# Mutating a minibinder against a Vulcanisaeta TFIIB-type domain protein

The starting design is a 79-residue minibinder that lays two helices against its target, a TFIIB-type domain-containing protein from Vulcanisaeta.

Target: MALQGVSCPKCGSRRITIVVSDILTFKCIDCGYTWSPNLPAQGLVHTKVGDIHWTEIKKIMEDAMNYVIKILSENVISCNDIINKVQEKYGNYLTSREILRTIINGIKRYLEEIRYKDQNKYSTLSAELNRCRELISTKD

Starting design: MSRRKPPEEYDIEDYLEEGKEIYYALADMYLNDPNLSEKKRRYIKRTLYFMSGFLMVMAEFVEDKEFKKYLKRILKKLQ

This is the structural model for those sequences.
């Protein structure tokens, strides 16, 4: 149901209130139905290695982006090769979709750093950025 | 549309998508519901602060500038 969390999943009413409880719980004023949405419980995000607090995931994403920028500064490398390296190091913490987003963000940041300093590398990496974008658009 | 994924299959982007809907609903209740009890008001305020933390990170990650601006505006109104 595309509208769960903002309307009653049982009757479709938009007249929703909350119930104060240990977890976020909604109640429909019209029919009395109660439910809880899928939110990170106490800030925990599921990963392959277990539940990790979102602030730790933020640090991992930042670390992964710095790793991408380091690779780009040292090598001329393809999107697929960057994906393989990042997957190897961060694949237990980040999904494939998150890894692709991290790589795209890293390339964009690095392109800004070299925009007026290395025209050939800028052109090459701009093409790789487009290839990475195409991959993320085919991943759901 | 359809069915939501099982919760154990959610990634951060799935949490952002669903979390935006919930955040909008809670912010509307907090700001606009004249019949909201003080106990519920405090609970919603705390929940909005909590969700703002991870939703800001997710919005930054997918470069959702409009939602980032919205979050900042709501956080000002909560103060």
């Amino acid at each position: 149901m595309a509208l769960q969390g903002v309307s009653c999943p049982k009757c479709g009413s938009r007249r929703i209130t909350i119930v104060v409880s240990d977890i976020l719980t909604f109640k429909c004023i019209d029919c009395g139905y109660t439910w809880s949405p899928n939110l990170p419980a106490q800030g925990l995000v599921h990963t392959k290695v277990g539940d990790i607090h979102w602030t730790e995931i933020k640090k991992i994403m930042e670390d992964a982006m710095n790793y991408v920028i380091k690779i780009l500064s040292e090598n001329v490398i393809s999107c697929n090769d960057i994906i393989n390296k990042v997957q190897e190091k961060y694949g237990n913490y980040l999904t494939s979709r998150e890894i692709l987003r991290t790589i795209i963000n890293g390339i964009k940041r690095y392109l800004e750093e070299i925009r007026y300093k290395d025209q050939n590398k800028y052109s090459t990496l701009s093409a790789e950025l487009n290839r990475c974008r195409e991959l993320i658009s085919t991943k759901d | 549309m359809s069915r939501r994924k099982p919760p154990e299959e959610y990634d951060i982007e799935d949490y952002l998508e669903e979390g935006k809907e919930i955040y909008y609903a809670l912010a509307d209740m907090y700001l606009n519901d004249p019949n909201l009890s003080e106990k519920k008001r405090r609970y919603i305020k705390r929940t909005l602060y909590f969700m703002s933390g991870f939703l800001m990170v997710m919005a930054e990650f997918v470069e959702d500038k409009e939602f980032k601006k919205y979050l900042k505006r709501i956080l000002k109104k909560l103060q």

All structures and outcomes here are computed predictions, not lab measurements.

The binder's acidic D11, E13 and D14 gather around target R97. Nearby, binder F54, V57 and F61 lie along a helical surface that includes target W54, K58 and M61. Binder Y10, Y15, E18 and I22 follow the target's P37 to P40 loop, while binder K40, Y43 and I44 surround target I18. This design is the first baseline, the best so far, on which a trial builds.

## Trial 1: Y43->F

Next to the baseline, the Y43->F variant is predicted to bind about equally well. Removing the hydroxyl costs hydrogen bonds to the backbone of target S21, I23 and L24, but the ring stays against target I18 and V20 and adds packing with L24. Nonpolar contact seems sufficient here. The baseline keeps Y43.

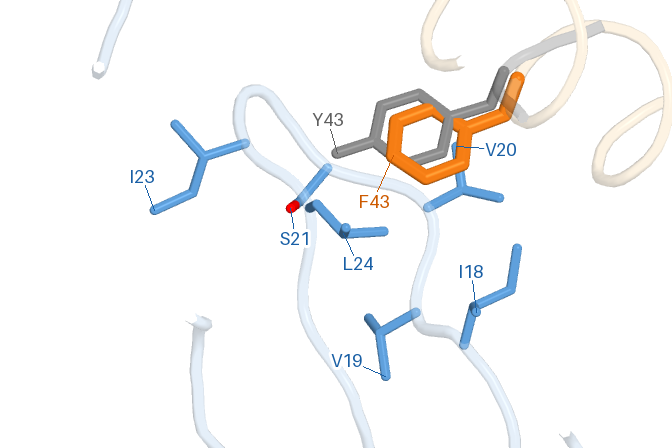
Y43->F beside target I18, V20, S21, I23 and L24, with the old side chain gray, the new one orange and target residues blue. In every panel, a dashed line is a polar contact in that particular model; some don't hold up in repeat predictions, and the text doesn't count them.

## Trial 2: K39->E

Relative to the baseline, K39->E seems to leave modelled complex formation unaffected. Either side chain leans on target V20 from helix 2, and neither forms a salt bridge to the target, which may be why reversing the charge matters little. The mutation is not kept.

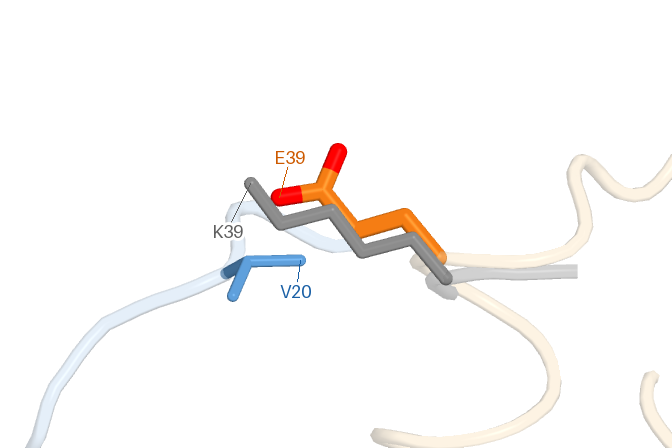
K39->E next to target V20.

## Trial 3: I22->R

Predicted binding after I22->R is reduced. The helix 1 isoleucine nestles among target F26, P37 and L39. Arginine loses L39, and binder Y43 gives up its hydrogen bonds to target I23 and L24. A long, charged side chain probably suits this hydrophobic patch poorly, and the baseline stands.

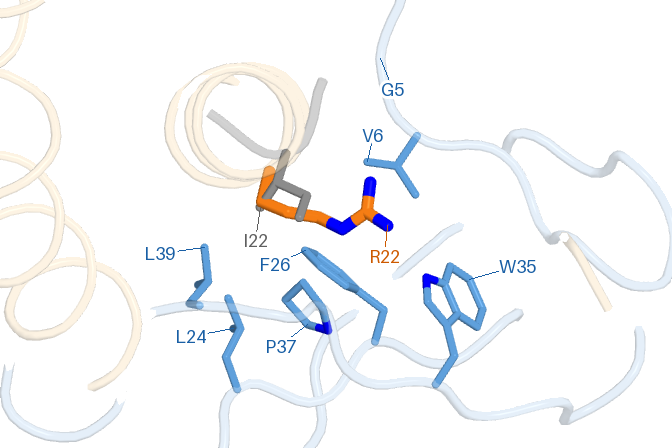
I22->R among target F26, P37 and L39.

## Trial 4: I22->V

With I22->V, the binder is predicted to hold tighter than the baseline. Valine is one carbon smaller but still touches target F26, P37 and L39. Along the same helix, binder E18, Y24 and A25 gain contact with target P37, L3 and V6, respectively. The smaller hydrophobe may let helix 1 settle closer, outweighing contacts lost at binder K39 and Y43. V22 joins the baseline.

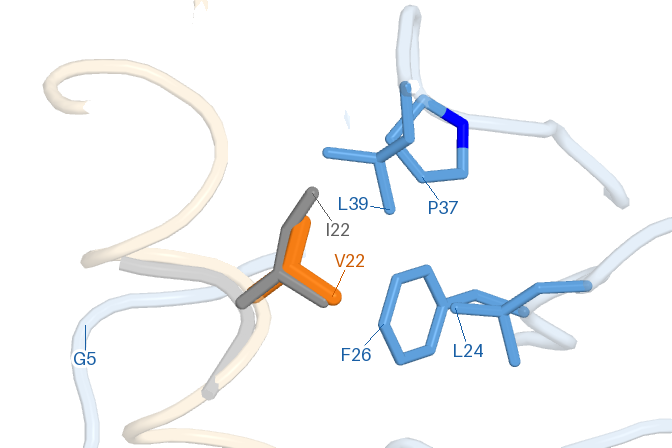
I22->V with target L24, F26, P37 and L39.

## Trial 5: E18->L/F54->Y/V57->Q

With E18->L/F54->Y/V57->Q, computed binding goes down. The pose shifts, and binder L18 meets target P9, L39 and P40 but cannot make glutamate's hydrogen bond to the target N38 backbone. Binder Y54 gains a hydrogen bond to the target P37 backbone, while polar Q57 keeps target W54 and loses K58. No one mutation can be blamed, and none is kept.

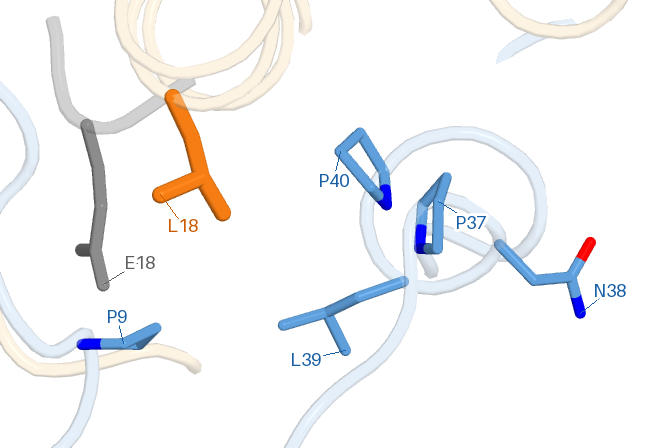
E18->L near target P9, N38, L39 and P40.

## Trial 6: R4->N/E13->N/K40->Y

The R4->N/E13->N/K40->Y variant is predicted to bind far worse than the baseline. Neutral N13 forfeits the salt bridges to target R97 and R101. Binder Y40 picks up target M1 and V20 but loses lysine's hydrogen bond to target T17, and position 4 goes from glancing contact to nothing steady. Lost charge pairing is a plausible cause, though it is not isolated. The set is dropped.

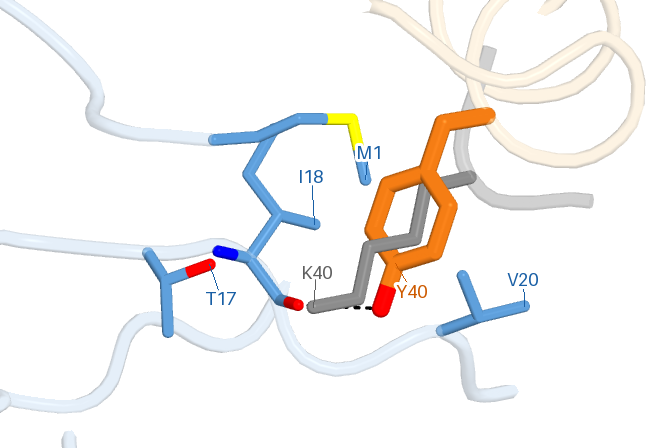
K40->Y beside target M1, T17, I18 and V20.

## Trial 7: F54->Y

F54->Y appears to leave predicted complex formation about where the baseline has it. Both rings rest against target P40 and W54, and the hydrogen bond seen in trial 5 does not form. The hydroxyl seems tolerated without adding anything in this background, so F54 stays.

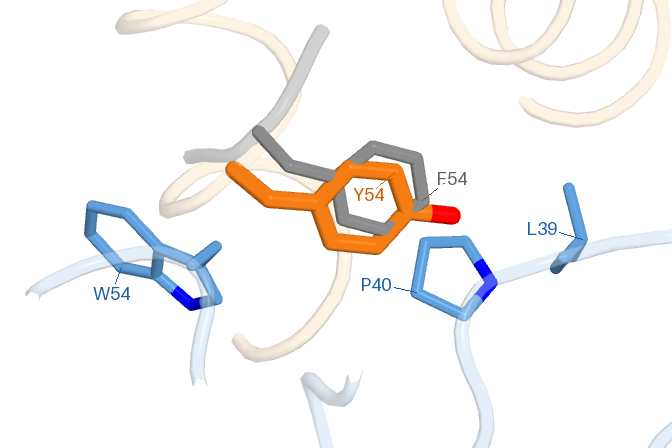
F54->Y with target L39, P40 and W54.

## Trial 8: Y43->F/T47->N/V57->F

Modelled binding after Y43->F/T47->N/V57->F is improved. Binder F57 keeps target W54 and K58 and extends to M61. Binder F43 trades a hydrogen bond to target S21 for packing against L24, a target residue that position 47 only grazes before and after.

Fuller coverage of the target's helical surface by F57 is an appealing explanation, since Y43->F alone was neutral earlier, but no variant separates it from its companions. All three mutations enter the baseline.

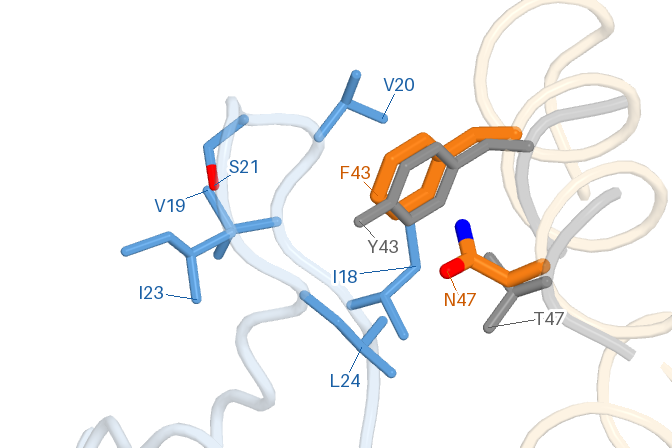
Y43->F and T47->N near target I18, V20, S21 and L24.

## Trial 9: G19->A

The G19->A binder is expected to be looser than the baseline. Both glycine and alanine only brush target L39, so the contacts do not explain the loss. Although alanine usually stabilizes a helix better, helix 1 keeps its glycine.

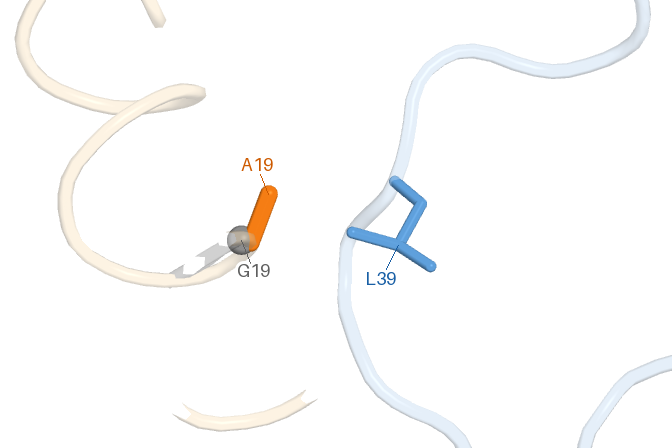
G19->A next to target L39.

## Trial 10: F54->H

With F54->H, predicted binding drops. Histidine still meets target P40 and W54 and even adds a hydrogen bond to the P40 backbone. However, binder P7 and Y15 lose target N38, and binder E18 loses target P37. A smaller, more polar ring may support the packing around this loop less well. It is not adopted.

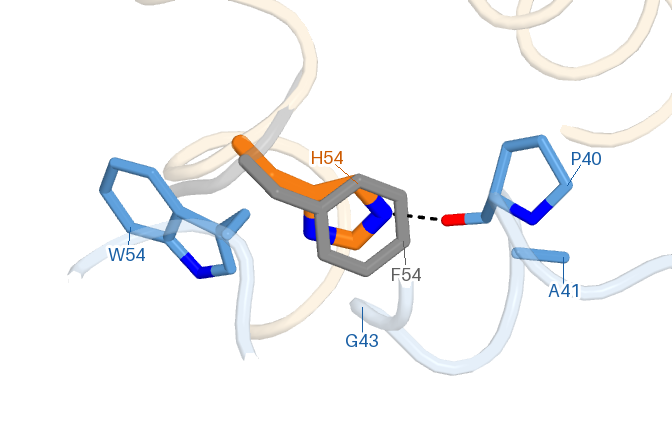
F54->H among target P40, A41, G43 and W54.

## Trial 11: D11->L

Compared with the baseline, the D11->L variant binds far worse in the prediction. Sitting just before helix 1, the aspartate forms a hydrogen bond with target T95 and a salt bridge with target R97. Leucine merely touches R97, and binder P7 and Y10 lose their packing against target N38. The polar interactions apparently hold this binder loop in place, and seem worth the nearby like charge of target E98. D11 stays.

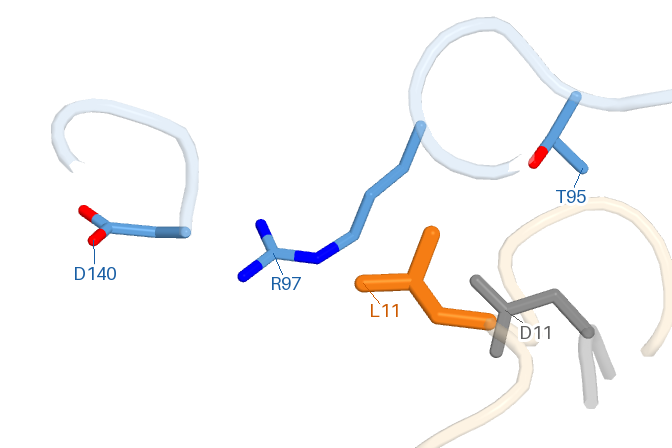
D11->L near target T95, R97 and D140, with the old binder laid onto the new pose.

## Trial 12: E63->D

E63->D seems to make little difference to computed complex formation. In the loop after helix 2, either acid forms a salt bridge with target K108, suggesting that the shorter side chain has enough reach. The baseline retains E63.

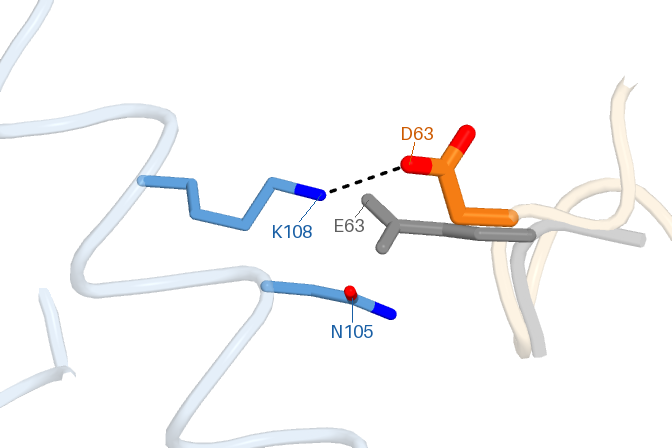
E63->D beside target N105 and K108.

## Trial 13: F54->L

Predicted binding after F54->L is weaker. Leucine contacts target P40 and W54 as phenylalanine does, but binder E18 loses touch with target P37. Proline and tryptophan both pair well with flat aromatic faces, which a branched side chain may not replace. The mutation is discarded.

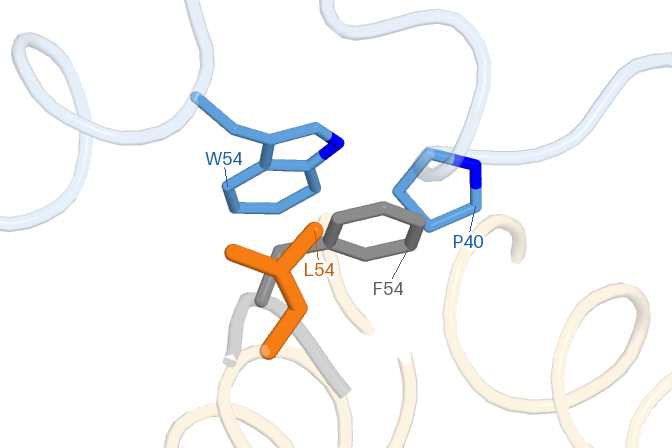
F54->L against target P40 and W54.

## Trial 14: F54->Y

This time, F54->Y gives a binder predicted to be tighter than the baseline. The ring keeps target P40 and W54, and binder E18 gains contact with target L39. The same mutation was neutral in trial 7, before F43, N47 and F57 arrived. Perhaps F57, a helical turn away and also touching target W54, changes how the tyrosine sits, though the contacts do not settle this. Y54 is carried forward.

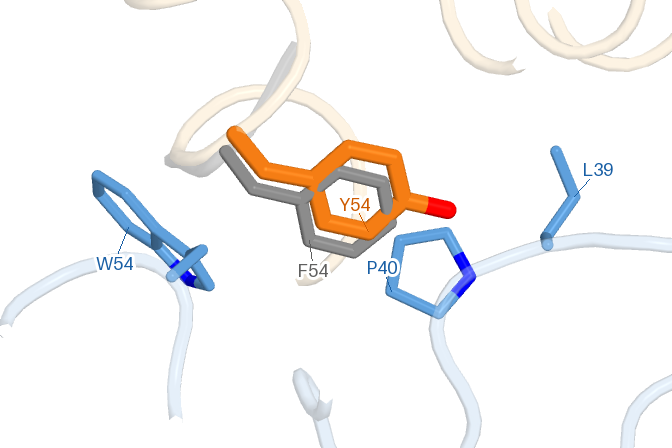
F54->Y alongside target L39, P40 and W54.

## Trial 15: Y24->K/Y54->M/E63->D

With Y24->K/Y54->M/E63->D, modelled binding falls. Binder K24 gives up tyrosine's contacts with target M1 and A2, while binder M54 still reaches target P40 and W54. D63 preserves the salt bridge to target K108 and was neutral alone, so suspicion falls on losing either or both aromatic rings. The baseline is unchanged.

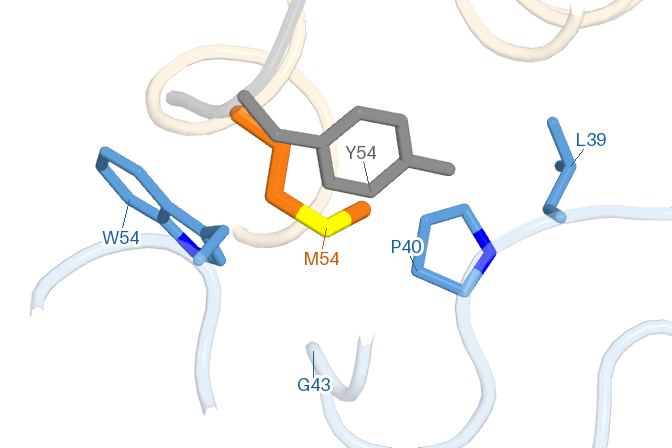
Y54->M among target L39, P40, G43 and W54.

## Trial 16: E8->L/Y10->R/Y54->F

Next to the baseline, the E8->L/Y10->R/Y54->F variant is predicted to bind far worse. Binder L8 gains firmer contact with target H46, but R10 loses tyrosine's hydrogen bond to target N38, and binder P7 and Y15 slip off that residue too. Y54->F keeps its partners yet reverses trial 14. Disturbing the binder's N-terminal loop plausibly adds to that cost. None of these mutations is kept.

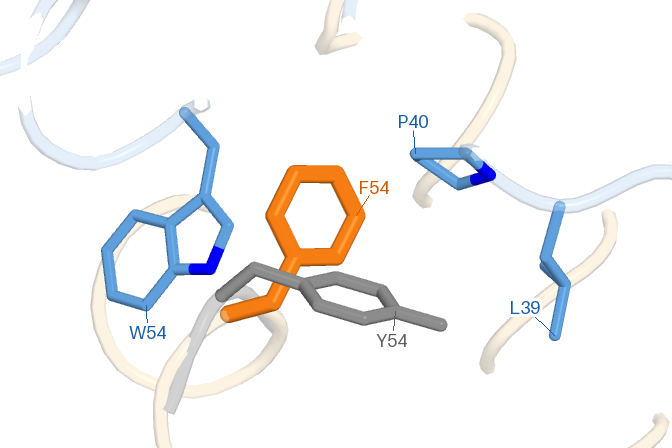
Y54->F with target L39, P40 and W54.

## Trial 17: Y10->T/D11->E/A25->V

Relative to the baseline, Y10->T/D11->E/A25->V is computed to strongly disfavor complex formation. The short T10 hardly reaches target N38 and loses the hydrogen bond, and binder P7 again loses N38. Binder E11 keeps the salt bridge to target R97 and hydrogen-bonds to target T95, while binder V25 stays on target V6. The weakened hold on N38 echoes trials 11 and 16, although the individual effects cannot be separated. The baseline stands.

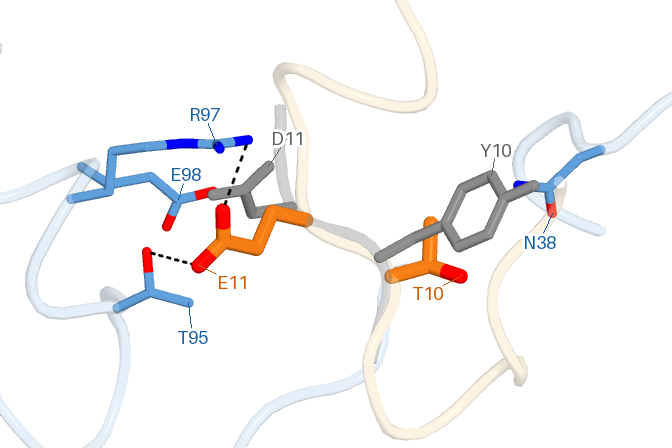
D11->E and Y10->T near target N38, T95, R97 and E98.

## The final design

The best design comes from trial 14 and carries I22->V/Y43->F/T47->N/F54->Y/V57->F. It is predicted to bind far better than the start, with a confidently modelled interface.

Final design: MSRRKPPEEYDIEDYLEEGKEVYYALADMYLNDPNLSEKKRRFIKRNLYFMSGYLMFMAEFVEDKEFKKYLKRILKKLQ

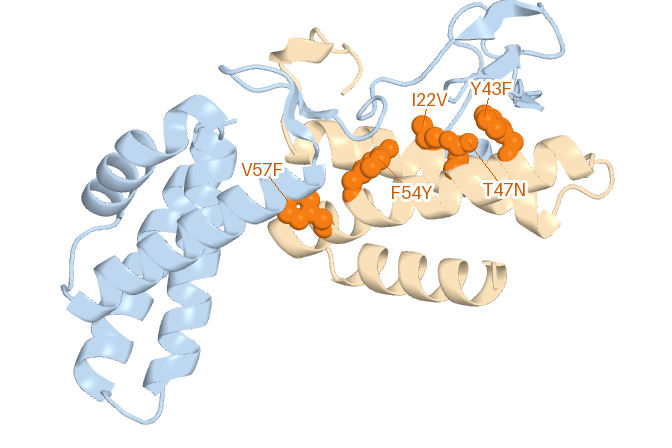
The final complex, with the target pale blue, the binder pale orange and side chains that differ from the start as orange spheres.

## What this target wants from a binder

The predictions favor acids at binder positions 11, 13 and 14, facing target R97 and R101, along with Y10 and E18 hydrogen-bonding to target N38. Every large predicted loss involves position 10, 11 or 13, though only D11->L is tested alone.

On helix 1, they favor a compact hydrophobe at position 22, where valine outdoes isoleucine against target F26, P37 and L39, and glycine over alanine at 19. On helix 2, the favored design covers target P40, W54 and M61 with aromatics at 54, 57 and 61. Tyrosine at 54 matches or beats phenylalanine depending on the background, while F57 is supported only as part of a group and F61 is never varied. There is more freedom at 39 (lysine or glutamate), 43 (tyrosine or phenylalanine) and 63 (either acid).

The predictions argue against arginine at 22, histidine or leucine at 54, a hydrophobe in place of D11, and changes that loosen the binder's hold on target N38.